Designing a minibinder for a Deinococcus OmpA-like protein

The surface this binder covers, on an OmpA-like domain-containing protein from Deinococcus, runs from a helix studded with charged side chains to neighboring strands and loops with hydrophobic patches. The binder has 66 residues and meets it mainly through its own strands. All structures and binding effects here come from computation, not measurement.

Target sequence: MLVMVFFVATLSAVGRVSWEDLRYKEAQKAFAQAVQSLIPAVQRPSINVGKNDPPGTQRWVFANSTLFTSGKATLSASGQATLTRFAQALRQKDDTWRRIRVEGHTRPTQAQQADRWEDATDRAAAVARFLVNSGRIPPYFIATAGRGGQDPLPQINLNDAAHARIEIVLEYSQRAATQTGAGP

Starting binder: MEEIFRLEEDGVIILVVKDDNFYVVYRIKDGKLRLVNVFFKLKDVASYFYANGYRYVFKDDRIERV

The two are predicted to dock like this:
């Protein structure tokens, strides 16, 4: 009696969760586990959520200082190592994501200069080329964009260097990897 | 899985659940639960709150209302 009442209440709570959202949660968790396994904590990218991001989107944030030689769009040795490991996570979980966007961001206080937009675009392109050429990610899945300073990180002084960053934006598939084994 | 933080403002509930070493954030509105995202760190959850107009920040290893 009591077990049946609890079971019905539990099913009602679960029945209110979209199966689409459950699939996104599992895909995002699986990719995050791969990143955690492959990238040491001190080099690990953080996660951002864009205001207008559609469901199933996850933004991986890499500070420019961790990826590039100071003042340049040239990837440093440590930046290349980090991106190699991130690309390995992408390949390990290639059935979870369907699209990758590489966005370059600058500090908001520098957004009005034309060179700052071009610098962000150059950095995004360098990362995208590395993911394709060294990371062996098919170029069909990758797009690049320069955002400039239009999307600052929250709760950080506008002059902070942390705003100068690369965001690798994953769009996850609604098609579950477990589709082939979905039947009980 | 463990609920570790909850806020309720203007008919919206935000739930933070610890799942293994991750923080999973859900938004509940009009009785409908939606995934926001999966995060590594609680400070990233606080950044999400702040960016969306919830007056909470990460301080002293926890989320605090400001």
């Amino acid at each position: 009696m009591l077990v049946m009442v609890f079971f019905v209440a539990t099913l009602s709570a679960v029945g209110r969760v979209s199966w689409e959202d459950l699939r996104y949660k599992e895909a995002q968790k699986a990719f995050a586990q791969a990143v955690q396994s492959l990238i040491p904590a001190v080099q690990r990218p953080s996660i951002n959520v864009g205001k207008n991001d559609p469901p199933g989107t996850q933004r991986w944030v890499f500070a420019n200082s961790t990826l590039f030689t100071s003042g340049k769009a040239t990837l440093s040795a440590s930046g290349q190592a980090t991106l190699t490991r991130f690309a390995q996570a992408l390949r390990q979980k290639d059935d979870t994501w369907r699209r990758i966007r590489v966005e370059g961001h600058t500090r908001p206080t520098q957004a009005q200069q034309a060179d700052r937009w071009e610098d962000a675009t150059d950095r995004a392109a360098a990362v995208a080329r590395f993911l394709v050429n060294s990371g062996r990610i098919p170029p069909y899945f990758i797009a690049t964009a320069g955002r400039g300073g239009q999307d600052p990180l929250p709760q950080i002084n506008l002059n902070d260097a942390a705003h100068a960053r690369i965001e690798i934006v994953l769009e996850y598939s609604q098609r579950a990897a477990t589709q082939t084994g979905a039947g009980p | 899985m463990e609920e570790i933080f909850r806020l309720e403002e203007d008919g919206v509930i935000i739930l933070v659940v610890k799942d293994d070493n991750f923080y999973v954030v859900y938004r509940i509105k009009d009785g409908k639960l939606r995934l926001v995202n999966v995060f590594f760190k609680l400070k990233d959850v606080a950044s999400y709150f702040y960016a969306n107009g919830y007056r909470y920040v990460f301080k002293d290893d926890r989320i605090e209302r400001v």

Each round makes substitutions in the best design so far, and only a predicted improvement is carried forward.

Q: Binder Leu33 rests against target Val17, and binder Arg34 forms a salt bridge with target Asp21. What do L33N and R34N do?

A: They are predicted to impair binding greatly, leaving no reliable pose. Asparagine is neither hydrophobic nor charged, so both contacts probably suffer.

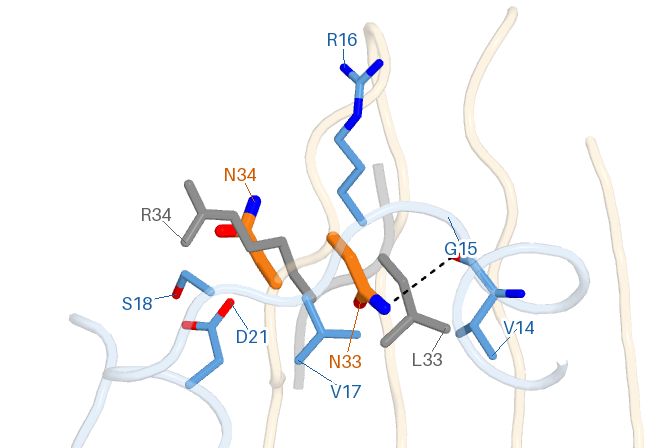
L33N and R34N near target Val17 and Asp21, with old side chains gray, new ones orange and target residues blue. Throughout, dashed lines are the polar contacts of just the one model drawn; only those that persist from model to model count as bonds in the text.

Q: What about R34K, at that same salt bridge, with D44H, where binder Asp44 only grazes target Ser46 and Ile47?

A: Predicted binding is impaired, and the binder's placement becomes uncertain. Lysine keeps the charge but may not reproduce arginine's two-pronged grip on a carboxylate, although D44H could also be responsible.

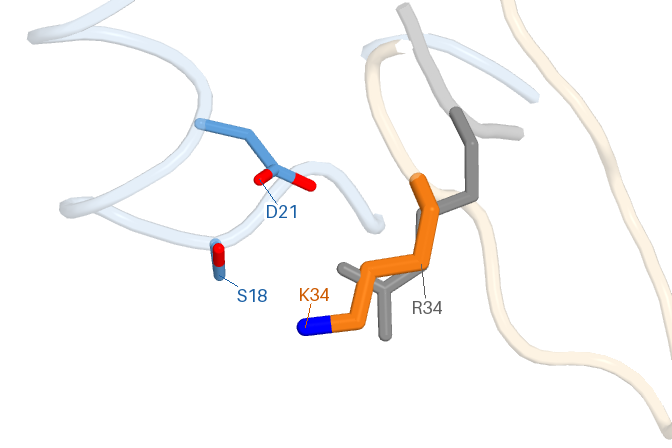
R34K beside target Ser18 and Asp21.

Q: Ile14, in the binder's second strand, makes no lasting target contact. What happens with I14L?

A: This substitution is predicted to improve binding greatly, and it is kept. Leu14 has no steady contact either. Elsewhere, binder Tyr26 now meets target Val17, while a few other contacts disappear. The contacts do not explain so large a gain, which may reflect altered packing inside the binder.

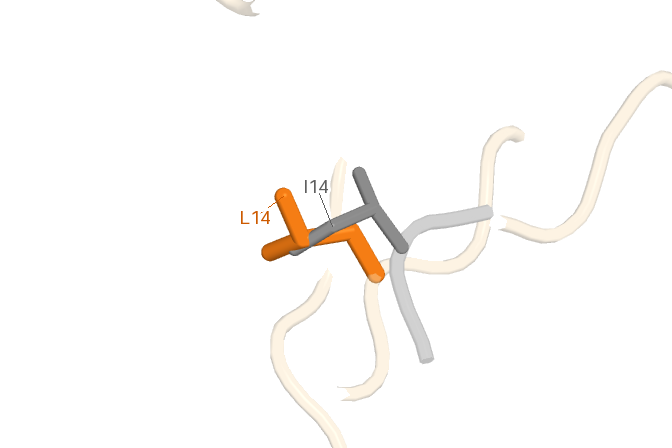
I14L, with no target residue close enough to show.

Q: Binder Asp19 pairs with target Lys25 and Lys29, binder Ala51 touches target Pro154, and binder Leu7 has no steady partner. How do L7R, D19E and A51S fare?

A: Predicted binding is essentially unchanged. Glu19 keeps both salt bridges, Ser51 only brushes the target, and Arg7 finds no partner. Preserving the negative charge probably preserves the role of position 19.

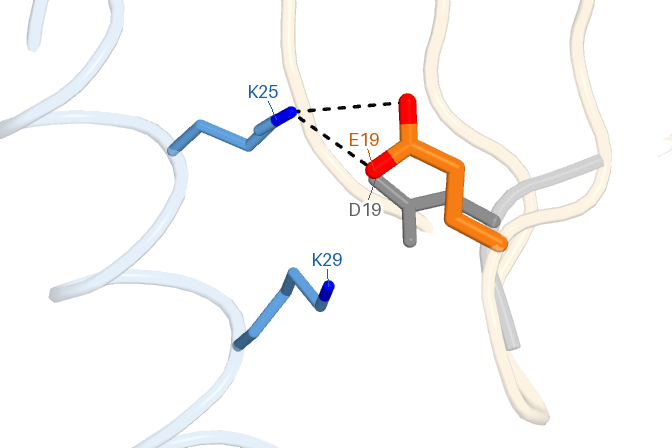
D19E facing target Lys25 and Lys29.

Q: Asp20, in a binder loop, forms a salt bridge with target Lys29. What if D20F accompanies A51S, beside target Pro154?

A: The pair is predicted to impair binding severely, and no dependable pose emerges. Since A51S is tolerated in the previous combination, suspicion falls on losing the acid beside the lysine.

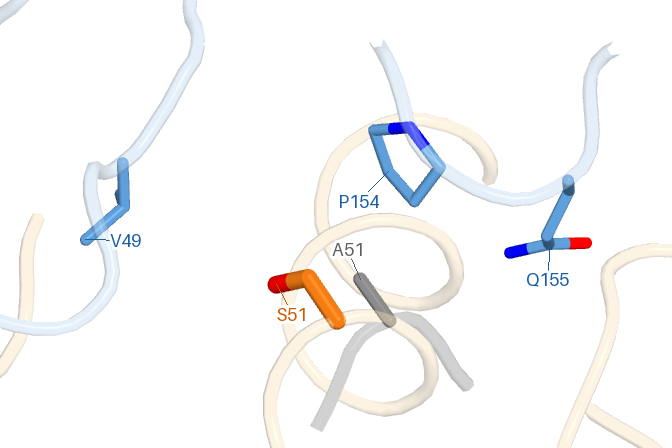
A51S near target Val49, Pro154 and Gln155.

Q: D19A, L33E and R34K change the binder residues facing the target's two lysines, Val17 and Asp21, respectively. What follows?

A: Modelled binding falls sharply, with no trustworthy placement. Removing one acid from the lysines and putting another beside a hydrophobic valine could both be costly.

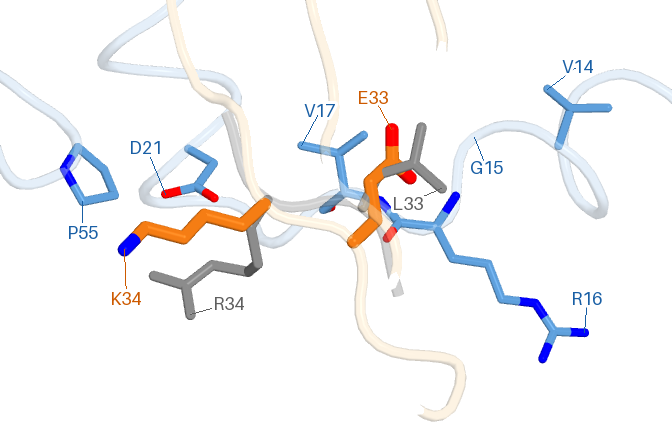
L33E and R34K, laid onto the earlier design's pose, near target Val17 and Asp21.

Q: In the binder's fourth strand, Leu33 touches target Val17, and Leu35 lies against target Asp21, Tyr24 and Lys25. What comes of L33A with L35F?

A: Together they are predicted to improve binding, and both join I14L in the best design so far. Phe35 keeps leucine's contacts and also reaches target Gln28, while Ala33 sits against target Ala13. Binder Arg6 gains a hydrogen bond to target Thr10. The ring plausibly covers more of the helix, though the two substitutions are not tested separately.

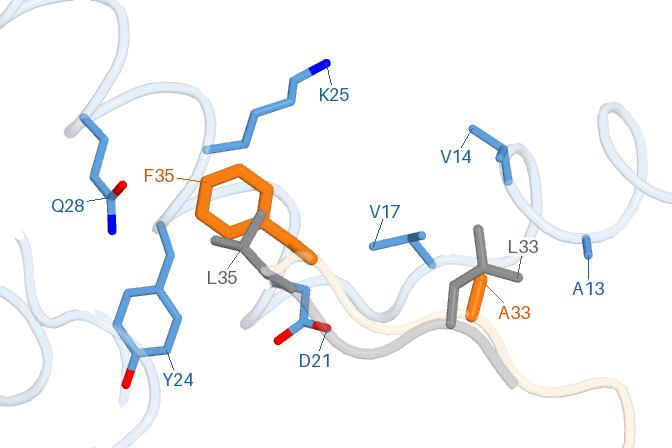
L35F and L33A along target Ala13, Val17, Asp21, Tyr24, Lys25 and Gln28.

Q: Farther along that strand, Val38 nestles against target Gln28 and Lys29. What does V38T do?

A: It is predicted to impair binding. Thr38 makes backbone hydrogen bonds to target Gln28 and Gln58 but loses valine's packing. The side chains have similar shapes, which suggests that this site prefers a methyl group to a hydroxyl.

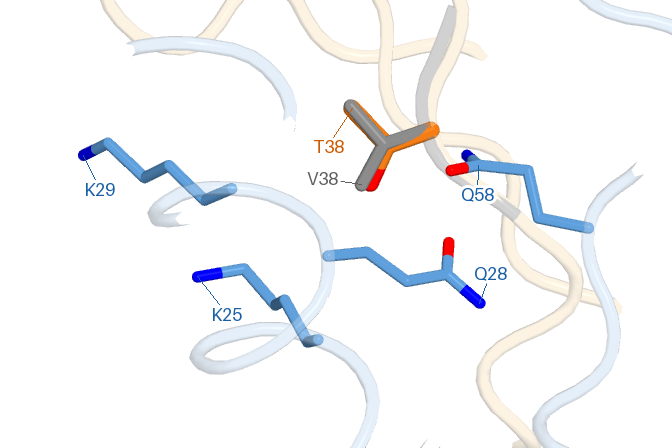
V38T among target Lys25, Gln28, Lys29 and Gln58.

Q: Arg6, in the binder's first strand, touches and hydrogen-bonds to target Thr10. Does R6K matter?

A: It makes little difference to predicted binding. Lys6 merely skims target Phe6 and Thr10, so the lost hydrogen bond seems dispensable.

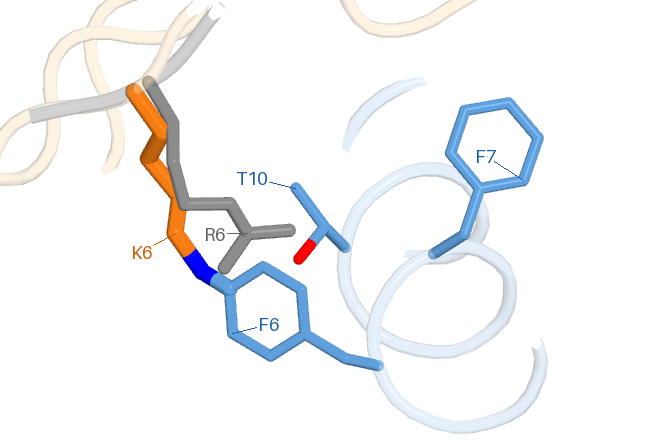
R6K near target Phe6, Phe7 and Thr10.

Q: Binder Arg6 contacts target Thr10, binder Asn21 grazes target Gln36, and binder Val38 meets target Gln28 and Lys29. What about R6Y, N21F and V38A?

A: A large loss of binding is predicted, without a credible pose. Alanine may be too small to replace valine's packing, but either new aromatic ring could also interfere.

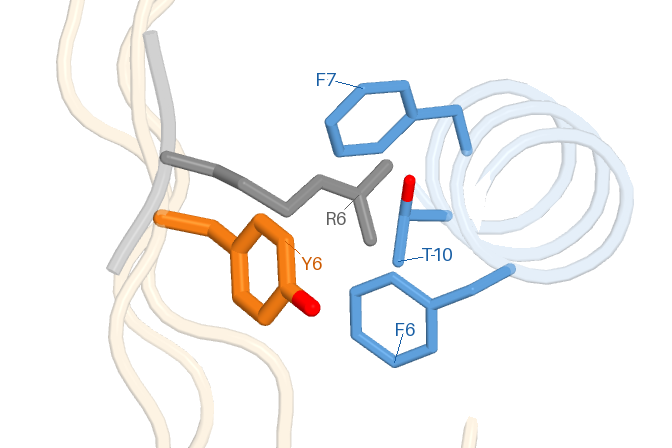
R6Y beside target Phe6, Phe7 and Thr10.

Q: In the binder's helix, Ala46 brushes target Gln155 and Tyr48 rests on target Val49. What if A46S and Y48F come with V38L, beside target Gln28 and Lys29?

A: The combination is predicted to impair binding. Ser46 and Phe48 keep the old contacts, whereas Leu38 touches target Lys29 but loses Gln28. Leucine branches farther from the backbone than valine and may fit less well, though it is not tested alone.

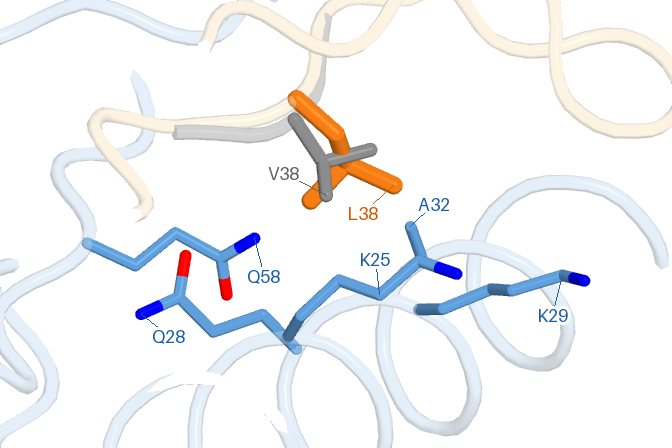
V38L among target Gln28, Lys29 and Ala32.

Q: A33Y, V38D and Y48M replace the binder residues lying against target Ala13, the Gln28 and Lys29 pair, and Val49, respectively. How does this round go?

A: Predicted binding is badly impaired, and the complex has no reliable arrangement. Tyrosine might crowd a tight space, and aspartate puts charge where nonpolar packing seems preferred.

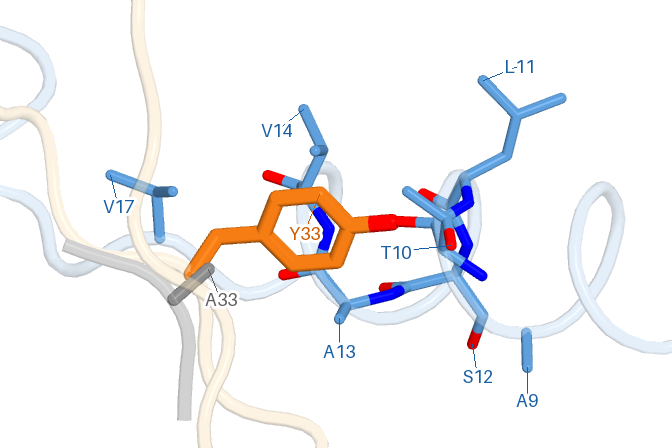
A33Y, laid onto the earlier design's pose, near target Thr10, Ala13 and Val17.

Q: Binder Glu3 leans on target Phe7, while binder Ala46 and Asn52 lightly touch target Gln155 and Lys51. What do E3Q, A46M and N52D bring?

A: They are predicted to impair binding. Gln3 shifts to target Thr10, which loses its hydrogen bond with binder Arg6, and neither Met46 nor Asp52 holds a contact. Several small losses may add up, but no single cause stands out.

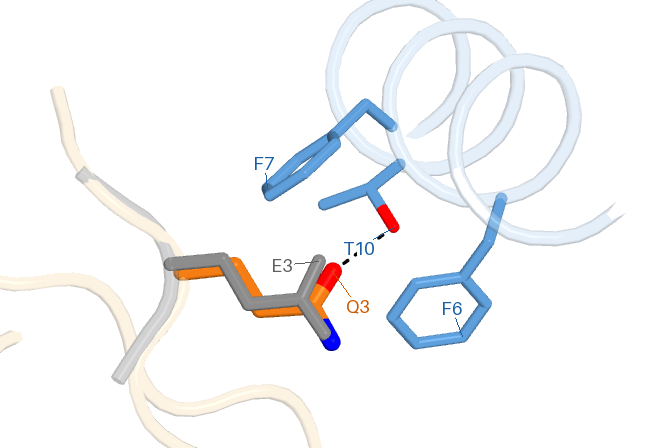
E3Q near target Phe6, Phe7 and Thr10.

Q: Binder Phe39 covers target Ile47 and Val49. Target Gln155 is grazed by binder Ala46 and shares a backbone hydrogen bond with binder Tyr56. What happens with F39L, A46L and Y56T?

A: Computed binding drops steeply. Leu39 reaches only target Ile47, while Leu46 and Thr56 keep the earlier contacts. Poorer coverage of the hydrophobic patch is a plausible cause, although the other substitutions might disturb the binder's fold.

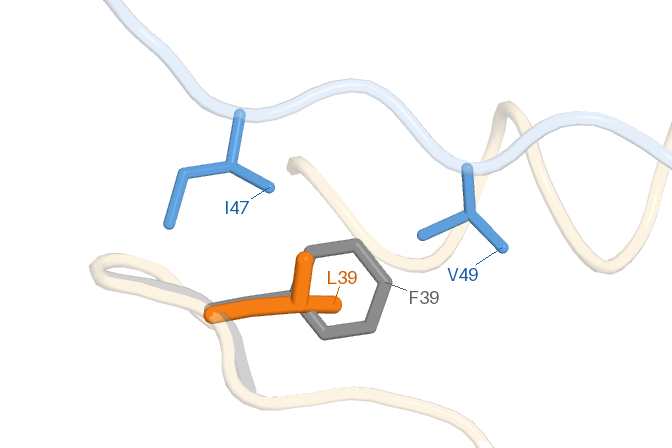
F39L against target Ile47 and Val49.

Q: Back at binder Val38, against target Gln28 and Lys29, what does V38I do?

A: Predicted binding holds level. Ile38 keeps both contacts, probably because isoleucine, like valine, is both nonpolar and branched next to the backbone. Threonine and leucine each offer only one of those features.

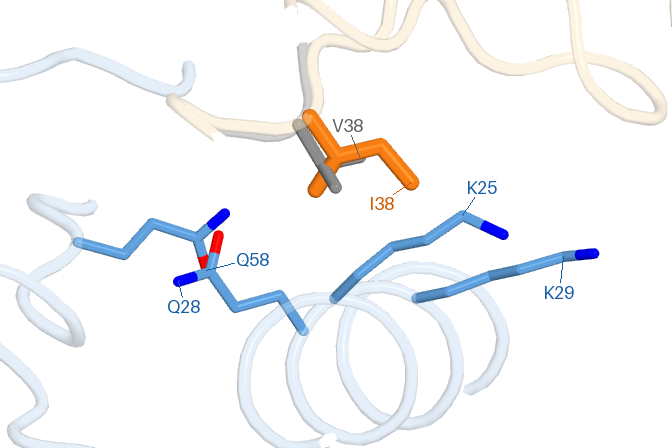
V38I beside target Gln28 and Lys29.

Q: In the binder's helix, Ser47 skims target Pro154 and Gln155, and Tyr50 rests on that glutamine. What if S47N and Y50L accompany V38I?

A: No appreciable change in binding is predicted. Ile38 keeps valine's partners, Asn47 meets target Pro154, and Leu50 touches both target loop residues. Extra contact with this loop apparently adds little.

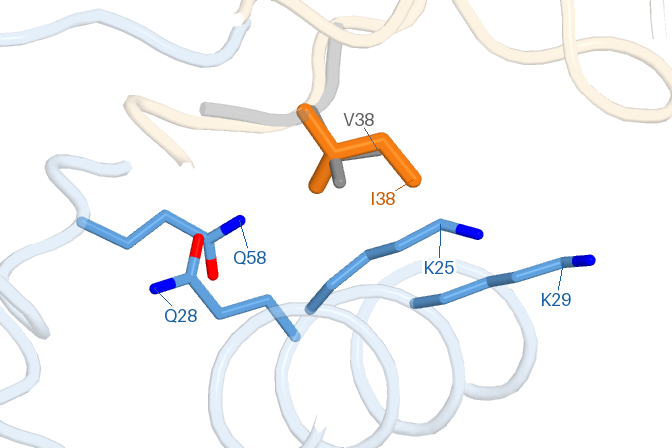
V38I among target Lys25, Gln28, Lys29 and Gln58.

Q: Binder Asp20 pairs with target Lys29. What is the effect of D20E?

A: The prediction stays about the same. Glu20 retains the salt bridge and adds a hydrogen bond to target Gln33. Taken with the D20F round, this suggests that charge matters more here than length.

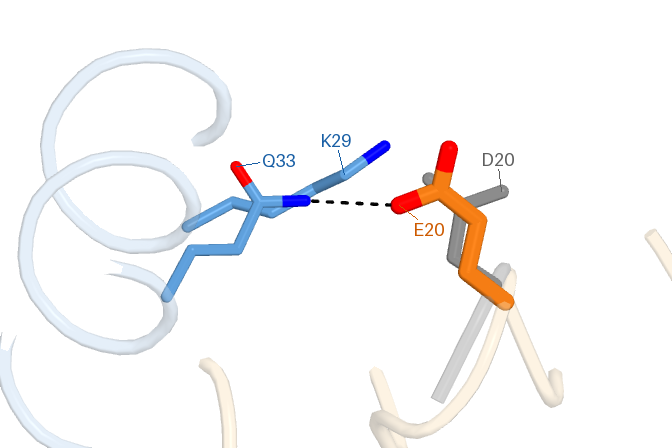
D20E facing target Lys29 and Gln33.

Q: Phe22, in the binder's third strand, spans target Lys29, Ala32, Gln33 and Gln36. How does F22L fare with D19E, at the target's two lysines, and A51S, beside target Pro154?

A: The trio is predicted to improve binding and is kept. Leu22 touches only target Lys29 and Ala32, Glu19 holds both salt bridges, and Ser51 makes only glancing contact. Binder Tyr26 gains a hydrogen bond to target Lys25. The smaller leucine may let the sheet settle better against the helix, but no round isolates it.

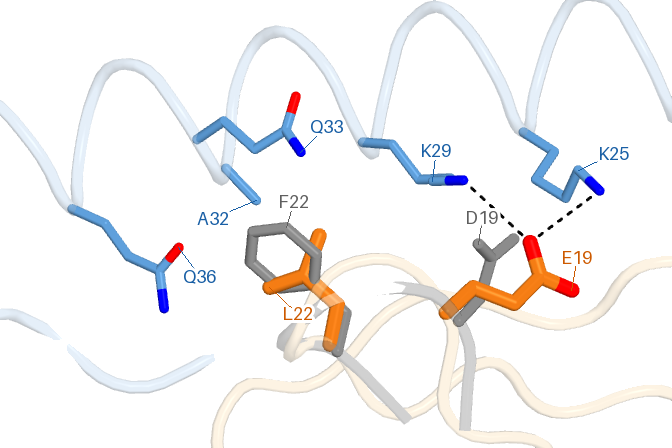
F22L and D19E along target Lys25, Lys29, Ala32, Gln33 and Gln36.

The best design overall carries I14L, D19E, F22L, L33A, L35F and A51S, and is predicted to bind far better than the starting design.

Final binder: MEEIFRLEEDGVILLVVKEDNLYVVYRIKDGKARFVNVFFKLKDVASYFYSNGYRYVFKDDRIERV

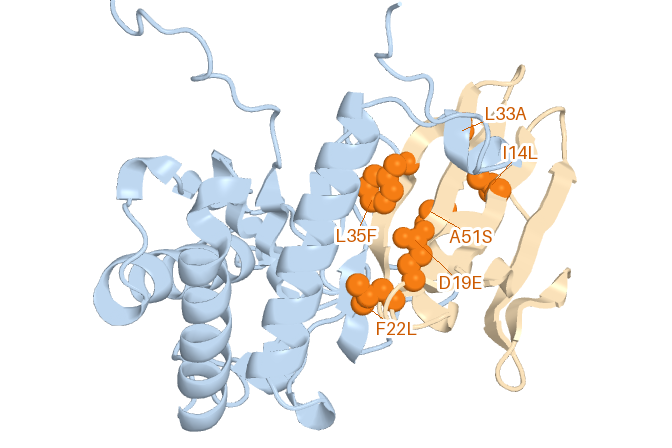
The final complex, with the target pale blue, the binder pale orange and side chains that differ from the start as orange spheres.

The predictions favor a binder whose fourth strand carries much of the interface: a small residue at 33 together with an aromatic at 35, valine or isoleucine at 38, and phenylalanine at 39 over target Ile47 and Val49. Binder Phe40, never varied, fills a site that includes target Val35, Ile47 and Trp60. Leucine is favored at binder position 14, away from the interface, and at 22 in combination with Glu19 and Ser51.

They also favor complementary charges, with acids at binder positions 19 and 20 for the target's Lys25 and Lys29 patch, and arginine at 34 for target Asp21. The changes to avoid, judging mostly from combined substitutions, are removing those charges, swapping that arginine for lysine, making position 33 or 38 polar, and shrinking the side chain at 39.